# Fitting a nanobody to a GIY-YIG nuclease

How can a binder cover exposed hydrophobic side chains while accommodating the charges beside them? That is the problem at this site on a GIY-YIG nuclease from Alphaproteobacteria, where tryptophans and aliphatic residues lie among arginine, lysine and glutamate.

Target sequence: MSGGWVYIMTNRPDGTLYIGVTADLARRAFQHREPVGEGFTKRYGLRMLIWAEWHDSILLAIQREKTINHWRRSWKVALIVKNNPTWANLYGSLNI

Starting nanobody (VHH): QVQLVQSGGGLVQAGGSLRLSCAASVRLSDLLAMGWYRQAPGKQRELVADIASDGGIDYADSGKGRFTISRDNAKNTVYLQMNRLKPEDTAVYYCHALLVTPGRDEAWGQGTQVTVSS

This is the structural model for those sequences.
Amino acid sequence: MSGGWVYIMTNRPDGTLYIGVTADLARRAFQHREPVGEGFTKRYGLRMLIWAEWHDSILLAIQREKTINHWRRSWKVALIVKNNPTWANLYGSLNI
Amino acid sequence: QVQLVQSGGGLVQAGGSLRLSCAASVRLSDLLAMGWYRQAPGKQRELVADIASDGGIDYADSGKGRFTISRDNAKNTVYLQMNRLKPEDTAVYYCHALLVTPGRDEAWGQGTQVTVSS
């Protein structure tokens, strides 16, 4: 079984959170980024990758994603801030 | 494995106060959150208060304004101060911790009976 990433996107520090799972983090994070323009205003604008966690099994990654998705917001924020207190966009540090 | 040891509780008259304590076997900074739940006879376990590692606090409506959650990181302990207690607050109170480790997300204390007489 291939591994997978659980990841969190946001629109701004302490903003709207999206939790997802993917086998290819760089490609999925790129897909979440939208071109600038008029269509942009109707989208969620979740362009910042702020947290990611590798799992050796995609099935375990899916289970983790479902668990985190049902957490209280305060728990999701605490998870992010533990290793990313400035809410830095991690997309630029990905090896493509 | 995280151990949570509770103390406090007991019998108190309505309008009185109690403070519950919960000591963790690890540093509180190594947890994502700690909090208190309660279960009255015939009811489901419900949130009372939660404090996340970044300081974010959530209170259930039933105790809002009367209950205060706090922590002492030096003692690895979380407290629930309960004021102006009502008979409806009678329940077993459980300490809860949310862990970082996947697959073992939660730990629970042993439970402490709180009984509020009218």

Numbering runs sequentially along each chain and follows no antibody scheme. All structures and outcomes here are computed, and none has been tested experimentally. Each round makes one substitution in the parent sequence, the best design so far, and is judged against it.

## Round 1: Glutamate in place of Arg104

Problem: Does glutamate in place of Arg104 favour binding or disfavour it?

Solution: Disfavours it, the prediction says. Arg104, in the binder's CDR3 loop, has no lasting contact with the target, and the variant cannot be placed reliably, so contacts do not explain the loss. Arginine stays.

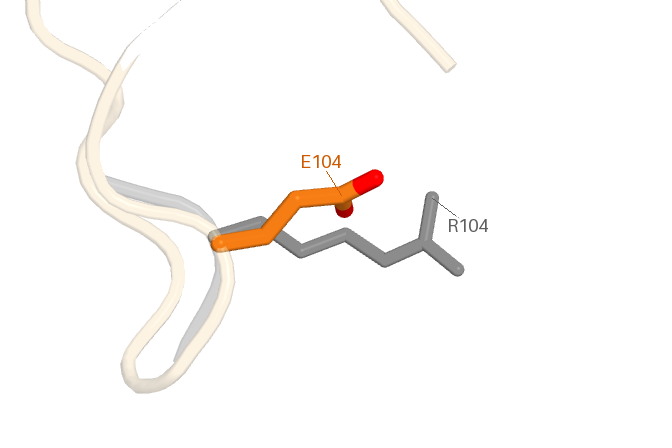
Glutamate in place of Arg104, with the old side chain gray and the new one orange; target residues, blue in close-ups, are too distant to appear. The close-ups each come from a single predicted structure, whose polar contacts are dashed; some don't hold up in repeat predictions, and the text doesn't count them.

## Round 2: Isoleucine in place of Pro102

Problem: Does binding get worse or better with isoleucine in place of Pro102?

Solution: Far worse, as modelled. This CDR3 proline rests against target His55 and Arg64, whereas the isoleucine variant finds no convincing bound position. The ring may hold a turn that a branched side chain cannot, and it is kept.

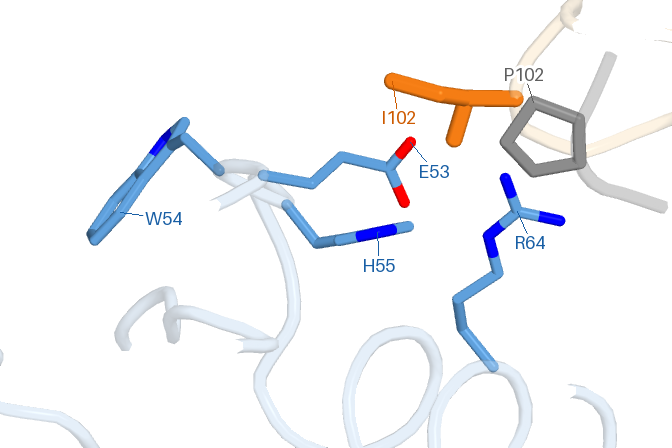
Isoleucine in place of Pro102, beside target Glu53, Trp54, His55 and Arg64.

## Round 3: Proline in place of Leu98

Problem: What is the expected effect of proline in place of Leu98?

Solution: It is expected to diminish binding. Leu98 in CDR3 lies against target Trp71 and Trp75; with proline, the binder's placement becomes uncertain. Proline probably covers the indole rings less well or distorts the backbone. Leucine stays.

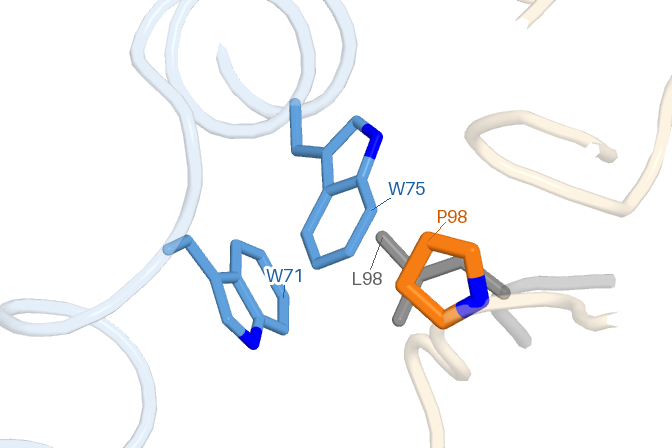
Proline in place of Leu98, beside target Trp71 and Trp75.

## Round 4: Proline in place of Val100

Problem: True or false: proline in place of Val100 would cost some binding.

Solution: False; predicted binding improves greatly. Either residue at this CDR3 position touches target Lys82 and hydrogen-bonds through its backbone to target Arg64. These unchanged contacts do not explain the gain, though proline may stiffen the loop in a suitable shape. This variant becomes the parent sequence.

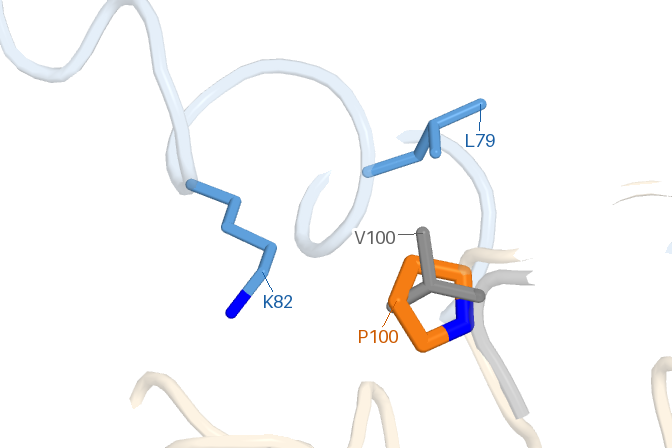
Proline in place of Val100, beside target Leu79 and Lys82.

## Round 5: Proline in place of Leu98, alongside Pro100

Problem: Would proline in place of Leu98 now make a stronger or a weaker candidate?

Solution: Much weaker, the prediction suggests. Pro98 still meets target Trp75 but loses leucine's contact with Trp71, and binder Pro100 parts from target Lys82. The disturbance seems to spread along CDR3, and the substitution is dropped.

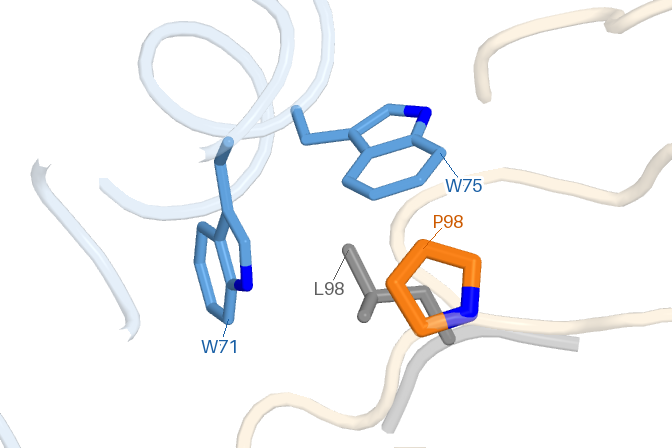
Proline in place of Leu98, shown with target Trp71 and Trp75.

## Round 6: Alanine in place of Gly56

Problem: Does alanine in place of Gly56 favour binding or disfavour it?

Solution: Favours it, as computed. The CDR2 glycine makes no consistent contact, while alanine just grazes target Ser74. So light a touch explains little, and reduced backbone flexibility may contribute. Ala56 joins Pro100 in the parent sequence.

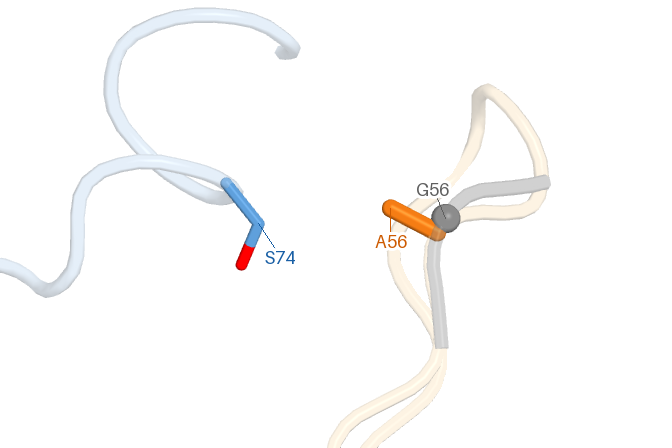
Alanine in place of Gly56, beside target Ser74.

## Round 7: Glutamine in place of Pro102

Problem: Is binding worse or better with glutamine in place of Pro102?

Solution: Far worse, by prediction. Glutamine keeps proline's contact with target His55 but trades target Arg64 for Glu53. Since both a polar and a hydrophobic replacement fare badly, proline's shape probably matters more than polarity. Pro102 remains.

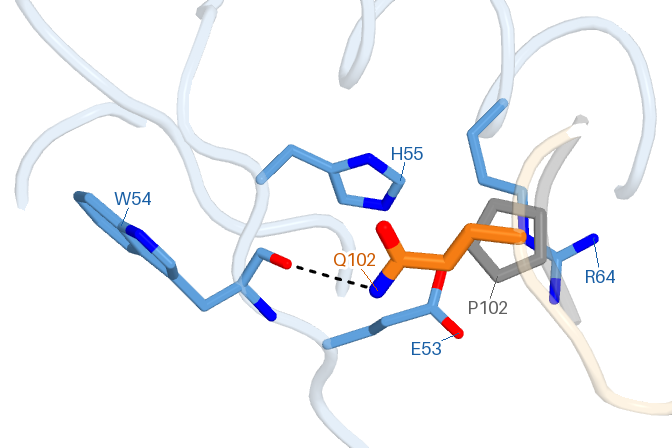
Glutamine in place of Pro102, beside target Glu53, Trp54, His55 and Arg64.

## Round 8: Glutamate in place of Asp50

Problem: In brief, how is glutamate in place of Asp50 expected to affect binding?

Solution: It is expected to diminish binding sharply. Asp50 in CDR2 both hydrogen-bonds to target Trp75 and rests against it. Glutamate does likewise and adds a salt bridge to target Arg72, but binder Ala33 loses touch with Trp75. The longer side chain may upset the fit around that ring. Aspartate stays.

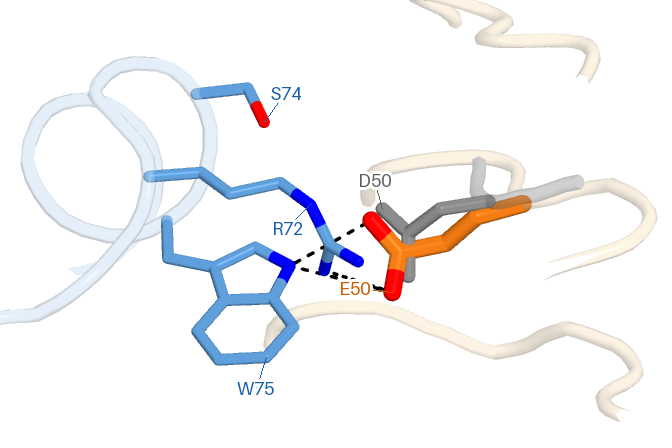
Glutamate in place of Asp50, beside target Arg72, Ser74 and Trp75.

## Round 9: Glycine in place of Leu32

Problem: True or false: glycine in place of Leu32 would cost some binding.

Solution: True; the predicted loss is large. Leu32 in CDR1 nestles among target Trp71, Ala78 and Leu79, and the glycine variant has no dependable bound arrangement. Removing the side chain presumably leaves this hydrophobic patch uncovered. Leucine is retained.

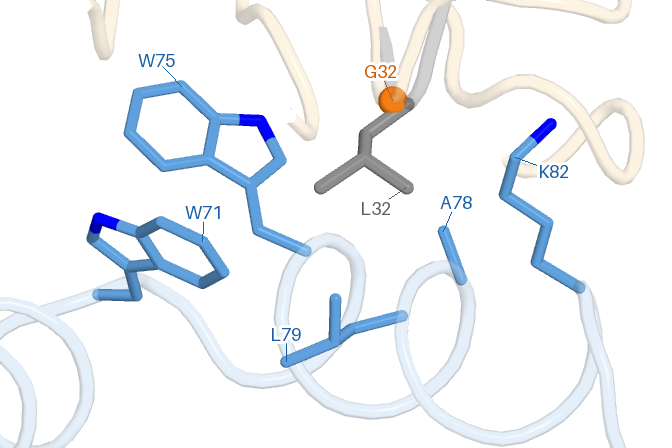
Glycine in place of Leu32, overlaid on the earlier design's pose, with target Trp71, Trp75, Ala78, Leu79 and Lys82.

## Round 10: Serine in place of Asp50

Problem: Would serine in place of Asp50 make a stronger or a weaker candidate?

Solution: Weaker, as modelled. Serine preserves the hydrogen bond and packing with target Trp75. Binder Leu47 and Asp58 gain contact with target Arg72, and Asp58 bonds to target Ser74, but binder His96 leaves Trp75. As with glutamate, new contacts apparently fail to repay a looser fit around the tryptophan. Asp50 stays.

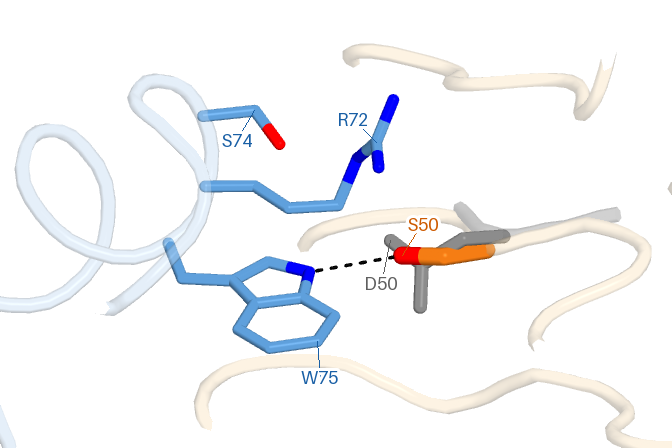
Serine in place of Asp50, beside target Arg72, Ser74 and Trp75.

## Round 11: Glutamate in place of Asp30

Problem: Does glutamate in place of Asp30 favour binding or disfavour it?

Solution: Neither, it seems from the prediction. Either acid at this CDR1 position only brushes target Lys82, so extra length with the same charge probably changes little. The parent sequence stands.

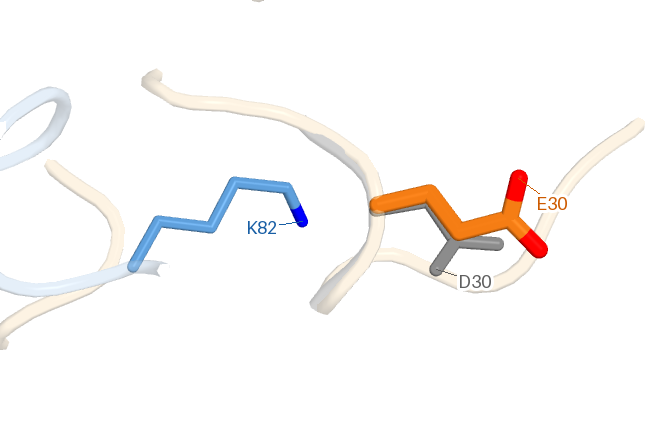
Glutamate in place of Asp30, beside target Lys82.

## Round 12: Phenylalanine in place of Leu32

Problem: Can you tell whether binding gets worse or better with phenylalanine in place of Leu32?

Solution: Much worse, as computed. Leucine's fit against target Trp71, Ala78 and Leu79 gives way to an uncertain placement of the binder. The aromatic ring, although hydrophobic, may be too bulky here. Leu32 stays.

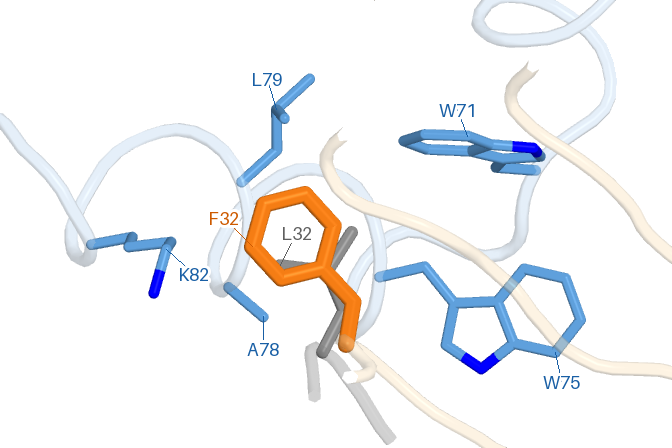
Phenylalanine in place of Leu32, beside target Trp71, Trp75, Ala78, Leu79 and Lys82.

## Round 13: Proline in place of Asp54

Problem: What effect on binding is expected from proline in place of Asp54?

Solution: It is expected to enhance binding. The CDR2 aspartate scarcely reaches target Val77, whereas proline settles against target Ala78 and Val81. A nonpolar ring plausibly suits this helical surface better than a carboxylate does. Pro54 enters the parent sequence.

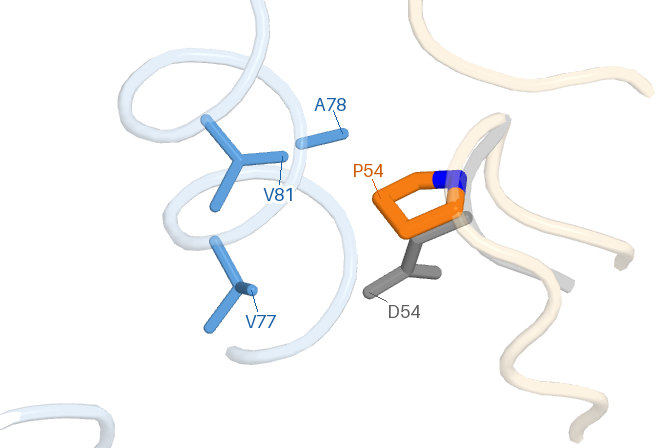
Proline in place of Asp54, beside target Val77, Ala78 and Val81.

## Round 14: Phenylalanine in place of Leu32, alongside Pro54

Problem: True or false: with Pro54 present, phenylalanine in place of Leu32 would cost some binding.

Solution: True; predicted binding again falls steeply. Leucine still meets target Trp71, Ala78 and Leu79, while the variant yields no trustworthy complex. Together with the glycine result, this suggests a narrow tolerance for size. Leucine is kept.

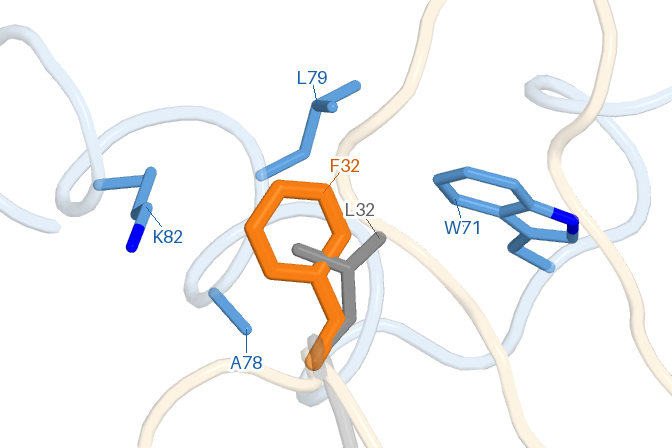
Phenylalanine in place of Leu32, beside target Trp71, Ala78, Leu79 and Lys82.

## Round 15: Methionine in place of Leu98

Problem: Would methionine in place of Leu98 make a stronger or a weaker candidate?

Solution: Neither; it is predicted to be about equivalent. Like leucine, methionine spans target Trp71 and Trp75, which suggests that either nonpolar chain has the reach proline lacks. The parent sequence keeps leucine.

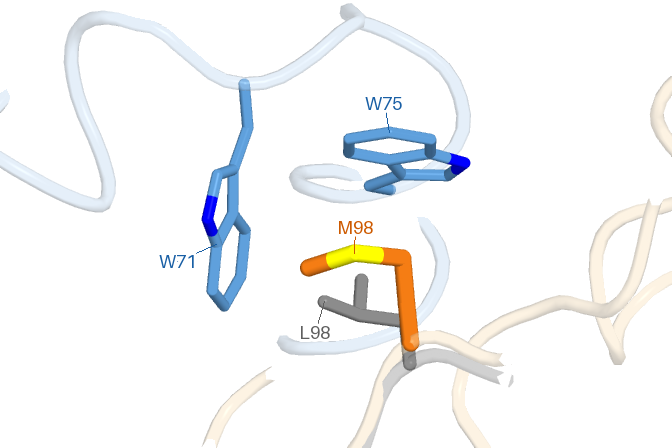
Methionine in place of Leu98, beside target Trp71 and Trp75.

## Round 16: Phenylalanine in place of Ala52

Problem: Does phenylalanine in place of Ala52 favour binding or disfavour it?

Solution: Disfavours it, by prediction. Ala52 in CDR2 touches target Ser74, and phenylalanine also reaches Trp75 and Ala78. Binder Leu32 gains contact with target Lys82, binder Asp105 hydrogen-bonds to target Trp71, and binder Asp50 forms a salt bridge with target Arg72. However, binder Ala33 and Asp50 both let go of Trp75, hydrogen bond included, which probably outweighs the additions. Alanine stays.

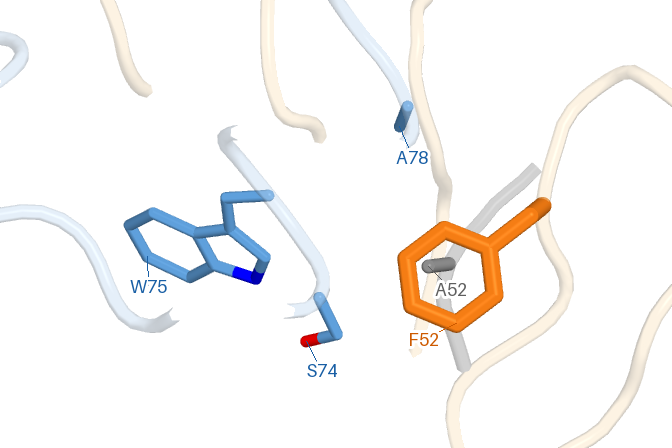
Phenylalanine in place of Ala52, beside target Ser74, Trp75 and Ala78.

## The resulting design

The best design has proline in place of Asp54, alanine in place of Gly56 and proline in place of Val100. It is predicted to bind far better than the starting nanobody, and its interface is modelled with confidence.

Final sequence: QVQLVQSGGGLVQAGGSLRLSCAASVRLSDLLAMGWYRQAPGKQRELVADIASPGAIDYADSGKGRFTISRDNAKNTVYLQMNRLKPEDTAVYYCHALLPTPGRDEAWGQGTQVTVSS

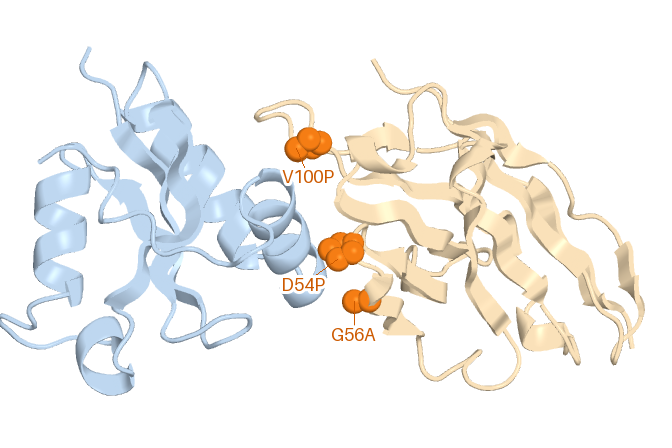
The whole final complex, with the target pale blue, the binder pale orange and the side chains that differ from the start as orange spheres.

## What this target wants from a binder

The predictions favour a close fit around target Trp75, supplied by binder Ala33, Asp50, His96 and Leu98. Aspartate is the preferred hydrogen-bond partner at binder position 50, and leucine or methionine at 98 covers both Trp71 and Trp75 on the target. Binder position 32 calls for leucine's intermediate size against target Trp71, Ala78 and Leu79.

Around this core, they favour small alanines at binder positions 52 and 56 near target Ser74, proline at 54 against the nonpolar helix face, and prolines at 100 and 102 beside target Arg64. Hydrogen bonds from binder Asp58 to target Ser74, and from the backbone of binder Ser29 to target Lys82, complete the interface. Either acid serves at binder position 30.

In the binder, the predictions argue against proline at 98, glycine or phenylalanine at 32, isoleucine or glutamine at 102, and glutamate at 104. They also discourage substitutions at 50 or 52 that add contacts while breaking existing ones with target Trp75.